# Designing a minibinder against an Hsp90 activator homologue

The target is a bacterial Activator of Hsp90 ATPase homologue 1/2-like C-terminal domain-containing protein.

Target sequence: MNKIKVKAIIDANIQKVWKHWNNPESIKGWAFASNTWECPYAENDLKVGGRFLTRMSAKDNSESFDFTGIYTEVVEFDTIKYIMDKADGEKQHRECKILFLDLGDGTTKVEEEFYLEEINSEEVQKAGWQAILENFKKFVANNQ

Starting binder sequence: MSPLEEFAEYFAKNTGMSVEETVKLFKEIKEINPEFFDRLVELVKNDKDGLEEAYDEMMGFIFLLIFRGAA

In silico complex, binder last:
């Protein structure tokens, strides 16, 4: 046990999916799980050794988090791997993997794998990461 | 069907989770913050747009749980 997977089929070709996944202006439109949150800032140096920062803020200004990490693999239209920066109290960085698969019918499968963290249950973690991915799906559909 | 069952089915449909997974999640969220959870069920019961509102509030809470350590 130690990984969860979330996945979605995106109703767009792999070039459009890749662009919206990685373009900071697009990221600001989808990198949150509900309408009570927003992403006011994003930067993304998409190369091995490059860093990303995604700022996620509650609209009522009660909370703000910077989600940050470093890329360890970037294969255009195929695979992204990154390591999350450690949260306070974690012993090691969490590794994450994203797979992009052209399904051949104008749609793209996006699959994410994350190591489980010890604080939240698997169900909480899966629900949260899946919700962001579903928000990405909705964003792409509304920006075709 | 009860407001809780209606909420669980709505949540499962919108996340792609099974109803069984959703029930486990709801039980956990209620254990973490029973007052919050009960308020969402009341929202589903009493508000015309209650399912969508409860979903957004639940997801906002879940999002907080998974990202509060990332800062």
């Amino acid at each position: 046990m130690n990984k969860i997977k979330v996945k979605a089929i995106i109703d767009a070709n792999i070039q459009k999916v890749w662009k919206h996944w990685n373009n900071p202006e697009s990221i600001k439109g989808w990198a949150f799980a509900s309408n009570t949150w927003e992403c006011p800032y994003a930067e993304n140096d998409l190369k091995v050794g490059g860093r990303f920062l995604t700022r996620m803020s509650a609209k009522d200004n009660s909370e703000s988090f910077d989600f940050t990490g470093i890329y360890t693999e970037v294969v255009e239209f195929d695979t992204i791997k990154y390591i999350m920066d450690k949260a306070d109290g974690e012993k090691q960085h969490r590794e994450c993997k994203i797979l992009f698969l052209d399904l051949g019918d104008g749609t793209t499968k996006v699959e994410e794998e994350f190591y489980l963290e010890e604080i939240n249950s698997e169900e909480v973690q899966k629900a949260g990461w899946q919700a962001i991915l579903e928000n990405f799906k909705k964003f792409v559909a509304n920006n075709q | 069907m009860s407001p809780l069952e209606e909420f669980a089915e709505y949540f499962a449909k919108n996340t792609g989770m099974s109803v069984e997974e959703t029930v486990k999640l709801f039980k956990e969220i209620k254990e973490i913050n029973p007052e919050f959870f009960d308020r969402l069920v009341e929202l589903v019961k009493n508000d015309k747009d209650g399912l969508e509102e409860a979903y957004d509030e639940m997801m906002g809470f879940i999002f907080l749980l998974i990202f509060r350590g990332a800062a």

All structures and binding outcomes here are computed predictions, not measurements.

## E28Q, I62V, A70P

What happens with E28Q in the binder's helix 2, and I62V and A70P in helix 4? The mutant scores about level with the starting design, which remains the template, the design to beat. Binder Glu28 lies near the target's like-charged Glu123, whereas neutral Gln28 hydrogen-bonds to it and still reaches target Ser121. Val62 adds target Val124, and Pro70 meets target Ile119. Losses elsewhere, including Ile66 against target Trp129, may cancel these gains.

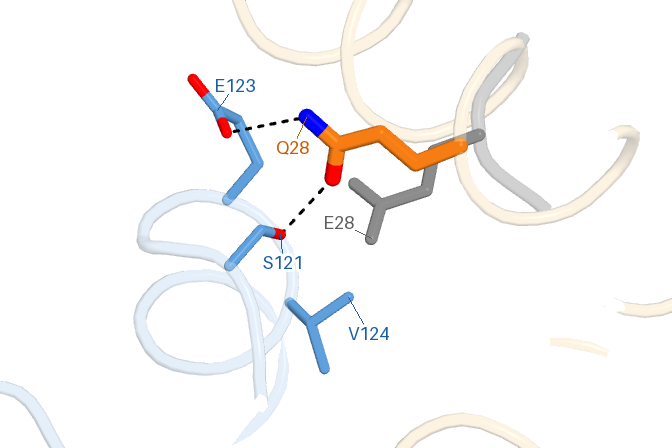
E28Q near target Ser121, Glu123 and Val124, with the old side chain gray, the new one orange and target residues blue. Throughout, dashed lines are the polar contacts of just the one model drawn; only those that persist from model to model count as bonds in the text.

## G16N, I62V, L64R

How does the loop replacement G16N fare with I62V and L64R in helix 4? This mutant is superior by the score and becomes the template. Arg64 keeps leucine's contacts with target Trp37, Glu63 and Phe65 and adds a salt bridge to that glutamate. Val62 gains target Gly128, while Asn16 only grazes target Glu134. Arginine's long stem and charged tip plausibly suit this aromatic and acidic patch, though its effect is not isolated.

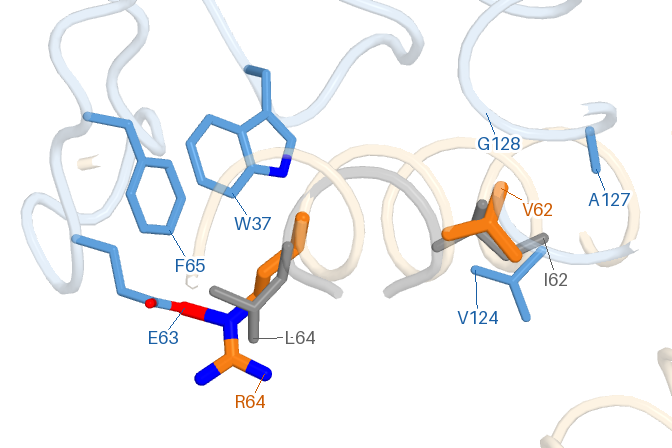
L64R and I62V with target Trp37, Glu63, Phe65, Ala127 and Gly128.

## D56T, R64Y, R68L

What do D56T, R64Y and R68L do along helix 4? The predicted effect is negative. Tyr64 stays against target Trp37 and Glu63 but cannot form the salt bridge. Thr56 trades aspartate's hydrogen bond to the backbone of target Asn35 for a backbone bond to target Ser34. Leu68 brings a nonpolar group beside target Glu63, so poorer charge pairing may contribute.

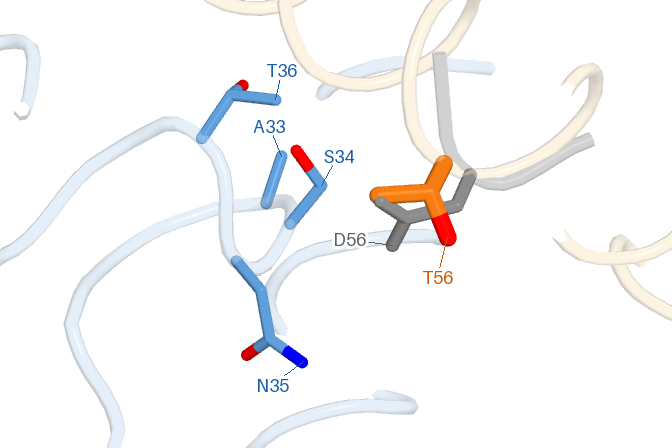
D56T beside target Ala33, Ser34, Asn35 and Thr36.

## F11I, N14K, G60K, I66Q

What follows from F11I and N14K in helix 1, with G60K and I66Q in helix 4? The mutant scores far below the template. Ile11 loses phenylalanine's contact with target Ala127, and Lys14 remains peripheral. Gln66 bonds to the backbone of target Gln125 but leaves target Val124, and its amide may be costly beside target Trp129. Lys60 forms a salt bridge with target Asp60, which does not rescue the combination.

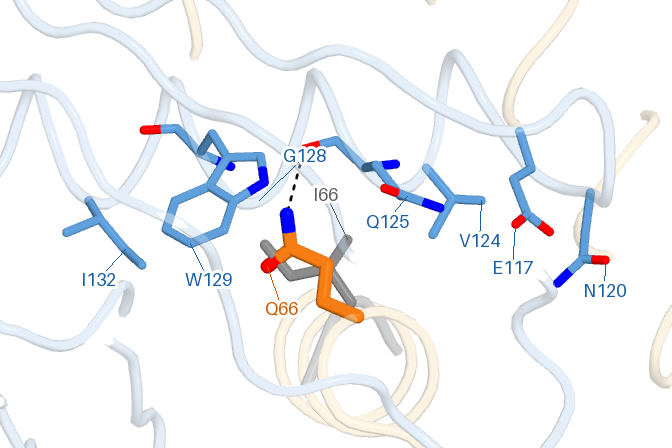
I66Q among target Val124, Gln125, Gly128 and Trp129.

## L25V

Does L25V, a shorter side chain in helix 2, make a difference? It scores above the template and is carried forward. Valine touches target Glu123 and Val124 just as leucine does, so the direct contacts do not explain the gain. The smaller residue may let the binder settle differently: Glu28 is no longer close to target Glu123, Asn16 meets target Gln130, and Met59 reaches target Ser34.

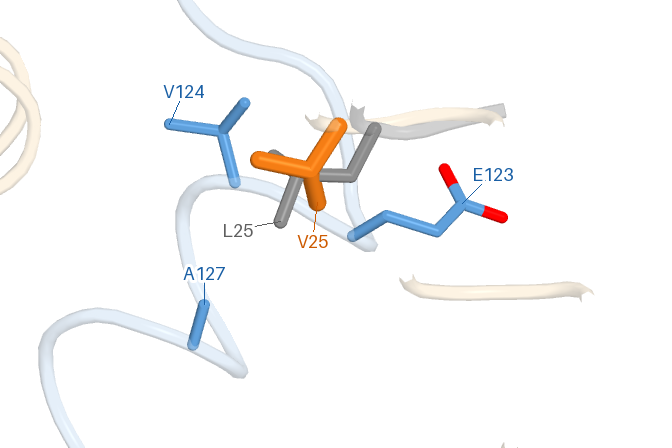
L25V with target Glu123, Val124 and Ala127.

## E21Y, E28I, R68N

How do E21Y and E28I in helix 2 combine with R68N in helix 4? The result is inferior by the score, and the binder shifts on the target. Tyr21 gives up the salt bridge to target Lys126, Ile28 the hydrogen bond to target Ser121, and Asn68 the salt bridge that arginine makes with target Glu63 in this template. All still touch the target, but their packing seems a poor exchange for paired polar groups.

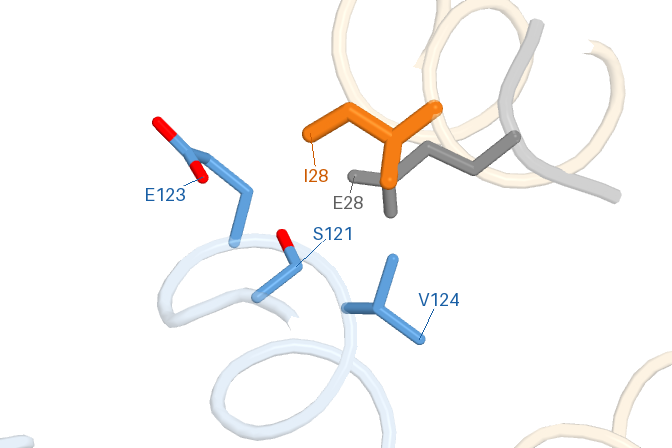
E28I next to target Ser121, Glu123 and Val124.

## T15V, K24G, E28Q, E57I

What comes of T15V in helix 1, K24G and E28Q in helix 2, and E57I in helix 4? The predicted effect is positive, making this the new template. Where Glu28 bonds only to target Ser121, Gln28 also bonds to that serine's backbone and to target Asn120, and rests against target Val124. Val15 gains a nonpolar contact with target Ala131. Gly24 forfeits a salt bridge to target Glu123, and Ile57 stays marginal.

Gln28 and Val15 are plausible contributors, but neither is tested alone, and the earlier mutant containing E28Q shows no gain.

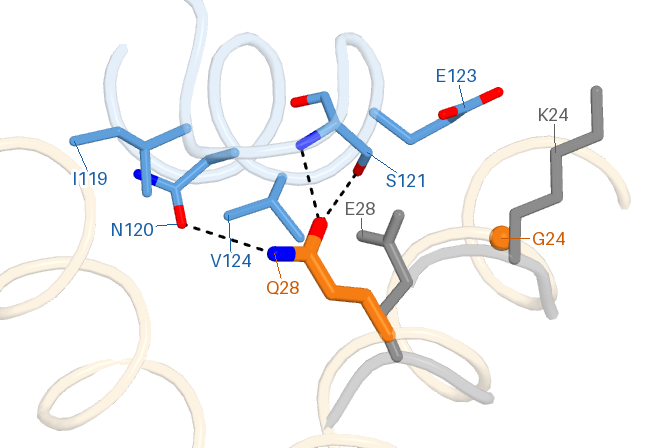
E28Q and K24G with target Asn120, Ser121, Glu123 and Val124.

## R68E

What does reversing a charge late in helix 4, R68E, do? The score is essentially unchanged, and the template keeps Arg68. Here the arginine merely brushes target Ala87, so there is little to lose. Glu68 sits near the like-charged target Glu63, apparently at little cost.

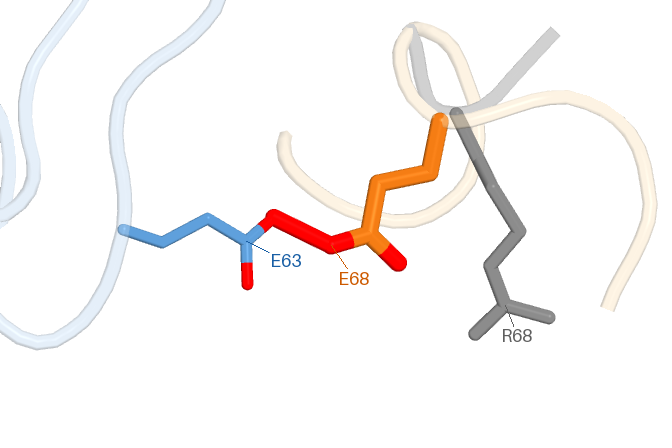
R68E and target Glu63.

## V15Q, M59V, G60V, G69H

How does V15Q in helix 1 fare alongside M59V, G60V and G69H in helix 4? The mutant scores below the template. Met59 spans target Ala33, Ser34, Ala127 and Ala131, while the shorter valine keeps only the first and last. Val60 touches target Trp37 but lacks glycine's backbone hydrogen bonds to it and to target Ser34. These losses probably outweigh Gln15's new bond to the backbone of target Ala127 and His69's contact with target Ile119.

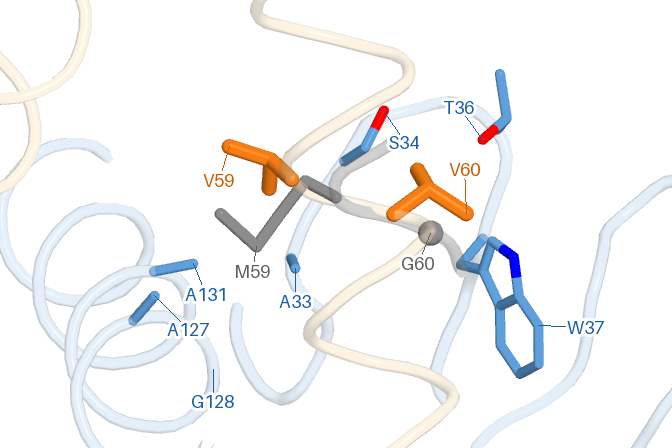
M59V and G60V with target Ala33, Ser34, Trp37, Ala127 and Ala131.

## A8I, M59L, R68I

What if A8I in helix 1 joins M59L and R68I in helix 4? The predicted effect is strongly negative. Position 8 has no lasting target contact either way, and Ile68 gains target Phe65. Leu59 loses target Ala33 and Ser34, and as the binder moves, its Phe11 and Met17 leave target Ala127. Branched leucine may lack the flexible reach with which methionine links the target's loop and helix.

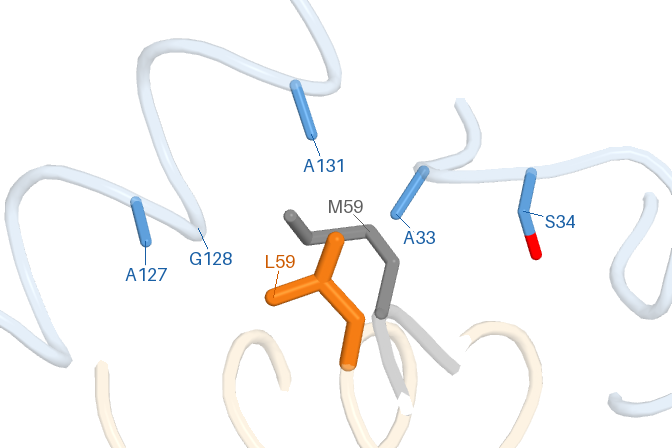
M59L with target Ala33, Ser34, Ala127, Gly128 and Ala131.

## L65Y

How does helix 4 take an aromatic ring through L65Y? This mutant is inferior by the score. The backbone hydrogen bond to target Asn120 survives, and tyrosine adds packing there. However, Ile66 loses target Val124 and Gly60 loses its bond to target Ser34, suggesting that the larger ring disturbs the seating of the helix.

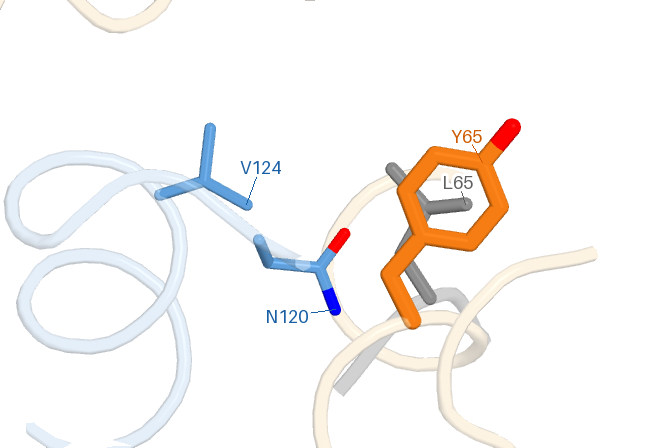
L65Y beside target Asn120 and Val124.

## A71Y

Does A71Y, at the binder's C-terminus, matter? The predicted effect is about neutral, and the template stands. Alanine only skims target Phe65 and Ala87, and tyrosine finds no stable partner, so its extra surface appears to go unused.

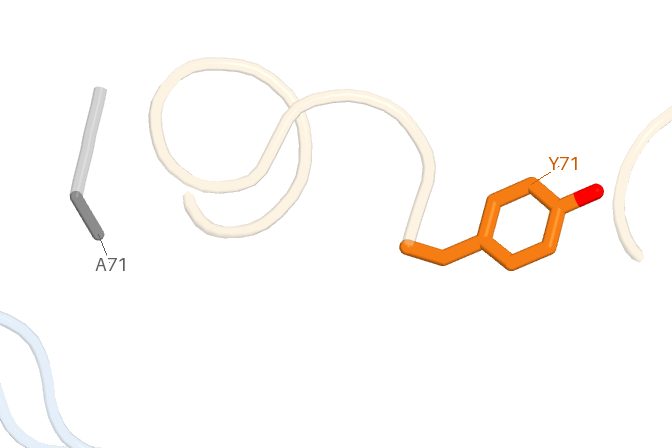
A71Y, with the old binder laid onto the new pose and no target residue near enough to draw.

## M17I, Y55L, M59L

What results from the loop replacement M17I with Y55L and M59L in helix 4? The mutant scores far below the template and sits differently. Ile17 meets target Glu123 and Val124 instead of target Lys126 and Ala127, and Glu21 loses its salt bridge. Leu55 drops tyrosine's faint contact with target Ala131, which is now Leu59's only partner. Suspicion again falls on M59L, although its companions could also contribute.

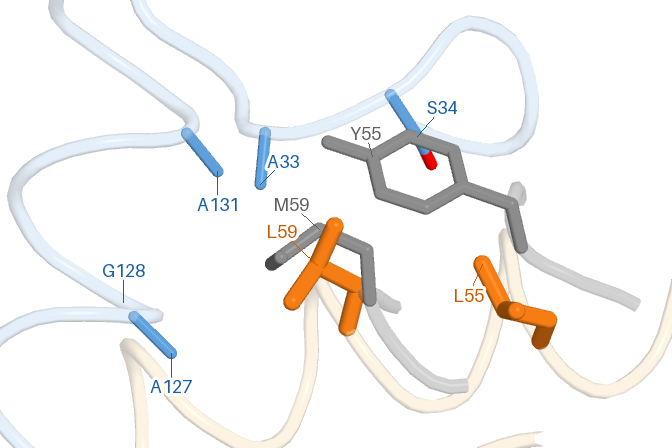
M59L and Y55L with target Ala33, Ser34, Ala127 and Ala131.

## V15Y, F63R, R68G

Where do V15Y in helix 1 and F63R and R68G in helix 4 lead? The mutant is far inferior by the score. It cannot be placed reliably on the target, so its contacts are unknown. In the template, Phe63 fills a pocket lined by target Phe32, Ala33, Trp37, Met56, Phe65 and Ile132. Burying a charge there is a likely problem, though bulky Tyr15 or helix-loosening Gly68 may add to it.

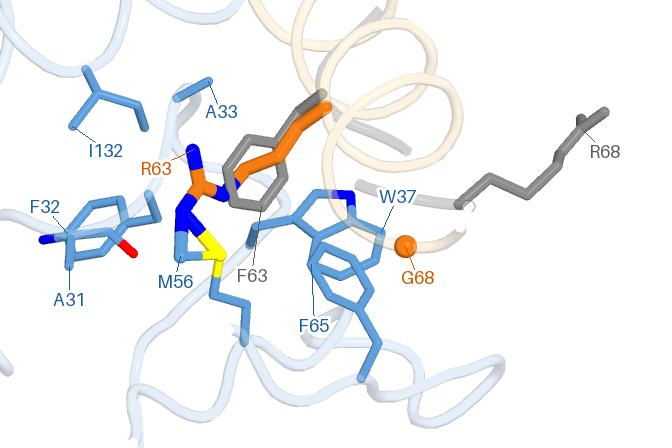
F63R and R68G with target Phe32, Trp37, Met56, Phe65 and Ile132.

## F63I, R64K, A71V

What about F63I and R64K in helix 4, plus terminal A71V? The predicted effect is negative. Ile63 is nonpolar but loses target Phe32, Trp37 and Met56. Lys64 keeps the salt bridge to target Glu63 yet leaves target Trp37, Gly60 loses its backbone bonds, and Val71 has no steady partner. Preserving charge and hydrophobicity seems insufficient when the fit around the tryptophan changes.

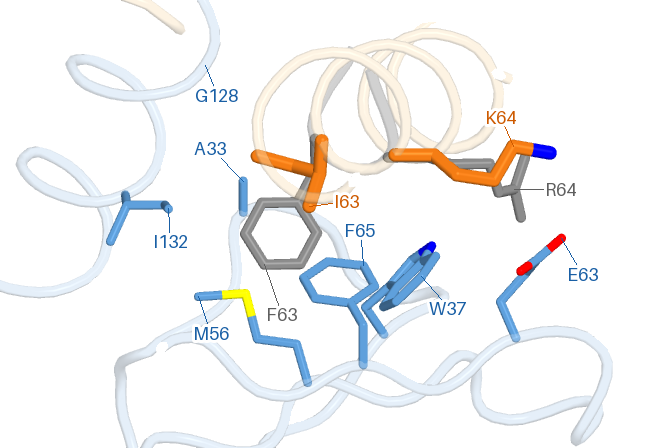
F63I and R64K with target Trp37, Met56, Glu63, Phe65 and Ile132.

## A71V

What does terminal A71V do alone? It scores about the same as the template, which keeps alanine. Valine makes only glancing contact with target Asp66, Ala87 and Asp88, remaining as peripheral as alanine. This points to F63I, R64K or both as the source of the preceding decline.

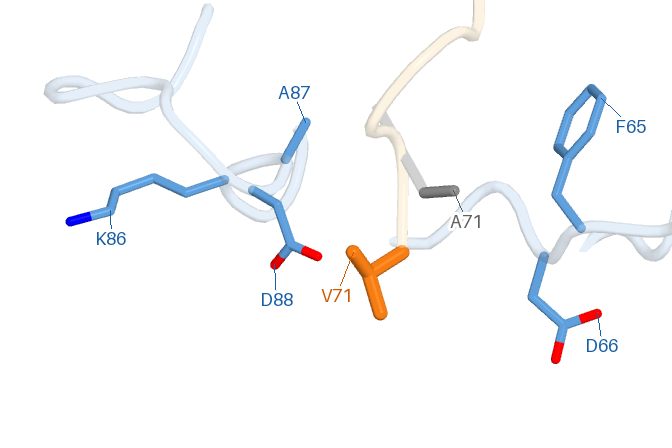
A71V near target Phe65, Asp66, Ala87 and Asp88.

## E21Q, Q28E, D56K, G69Y

How do E21Q and Q28E in helix 2 fare with D56K and G69Y in helix 4? The mutant scores below the template. Gln21 loses the salt bridge to target Lys126, and Glu28 keeps its bonds to target Ser121 but not to target Asn120. Lys56 retains the backbone bond to target Ser34, and Tyr69 gains target Ile119. The thinner polar network along helix 2 is a plausible cause.

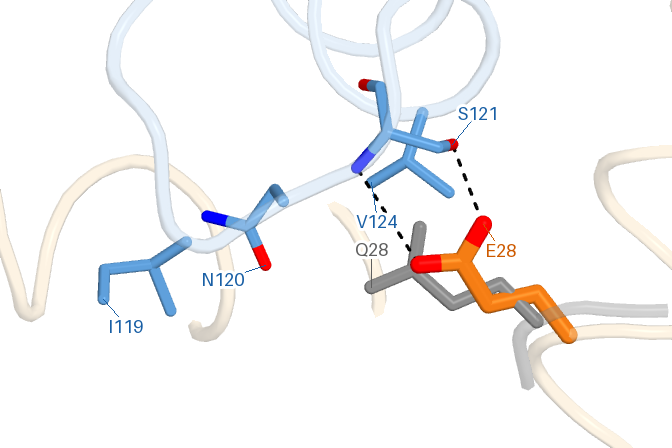
Q28E with target Ile119, Asn120, Ser121 and Val124.

## M17W, M59I, V62N, R68M

What happens when loop replacement M17W accompanies M59I, V62N and R68M in helix 4? The predicted effect is strongly negative, and the binder is displaced. Trp17 leaves target Lys126 and Ala127 for target Val124, whose backbone Asn62 now bonds. Ile59 hardly reaches the target, and Met68 stays marginal. Phe11's contact and Glu21's salt bridge vanish, consistent with Met17 and Met59 helping to position the binder.

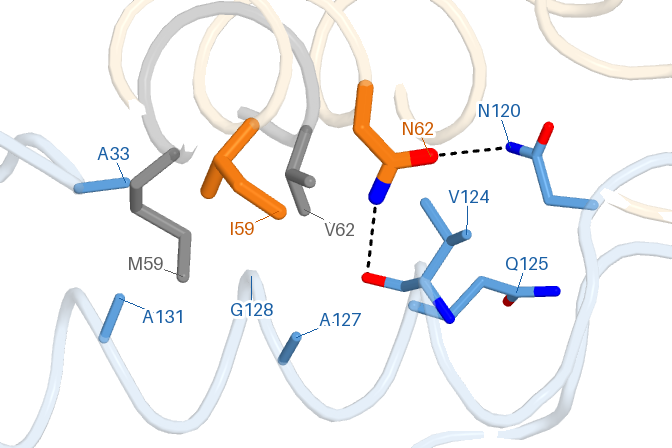
M59I and V62N with target Ala33, Val124, Gly128 and Ala131.

## N14H, I57R, F63L, R64M

What is the effect of N14H in helix 1 with I57R, F63L and R64M in helix 4? The mutant scores roughly level, so the template is retained. Positions 14 and 57 offer little contact before or after. Leu63 covers less of the pocket than phenylalanine but holds target Ala33, Trp37 and Ile132, and binder Phe67 gains target Trp37, perhaps compensating. Met64 touches target Glu63 without a salt bridge, so that charge pair appears dispensable in this combination.

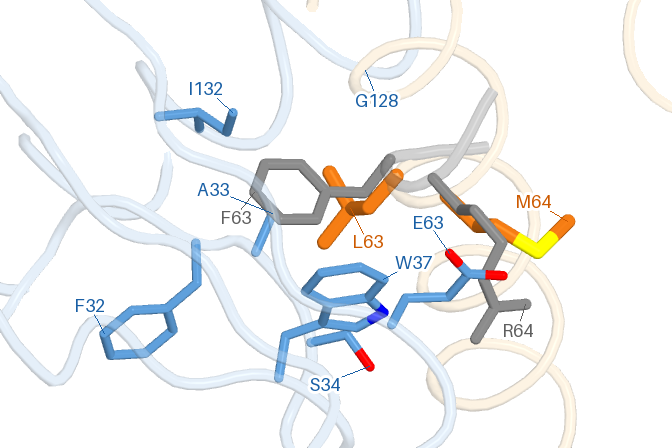
F63L and R64M with target Phe32, Ala33, Trp37, Glu63 and Ile132.

## T15V, G16N, K24G, L25V, E28Q, E57I, I62V and L64R together

The best design is the template carrying these replacements. It scores far above the start, and its interface is predicted with confidence.

Final binder sequence: MSPLEEFAEYFAKNVNMSVEETVGVFKQIKEINPEFFDRLVELVKNDKDGLEEAYDIMMGFVFRLIFRGAA

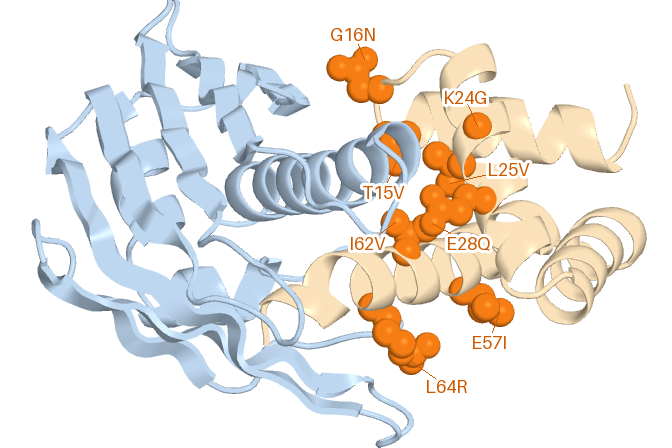
The whole final complex, with the target pale blue, the binder pale orange and side chains that differ from the start as orange spheres.

## What this target wants from a binder

The predictions favor a nonpolar core on helix 4. Binder Phe63 and Phe67 share the pocket around target Met56, Phe65 and Ile132, while Ile66 lies against target Val124 and Trp129. Leucine is tolerated at 63 in one combination. Flexible Met59 links the target's loop and helix, and small Gly60 bonds through its backbone to target Ser34 and Trp37. Every mutant replacing either scores lower, though always with other replacements present.

Around this core, the predictions favor nonpolar Phe11, Val15, Met17 and compact Val25 along the target helix, with L25V the only improvement isolated. They also favor matched polar partners: acidic Glu21 for target Lys126, the Gln28 amide for target Asn120 and Ser121, and, less strictly, Arg64 for target Glu63.

The predictions argue against arginine or isoleucine at 63, glutamine at 66, branched residues at 59 and bulk at 60, all inferred from combined replacements, and against tyrosine at 65, tested alone. The single replacements at 68 and 71 leave predicted binding about where it is.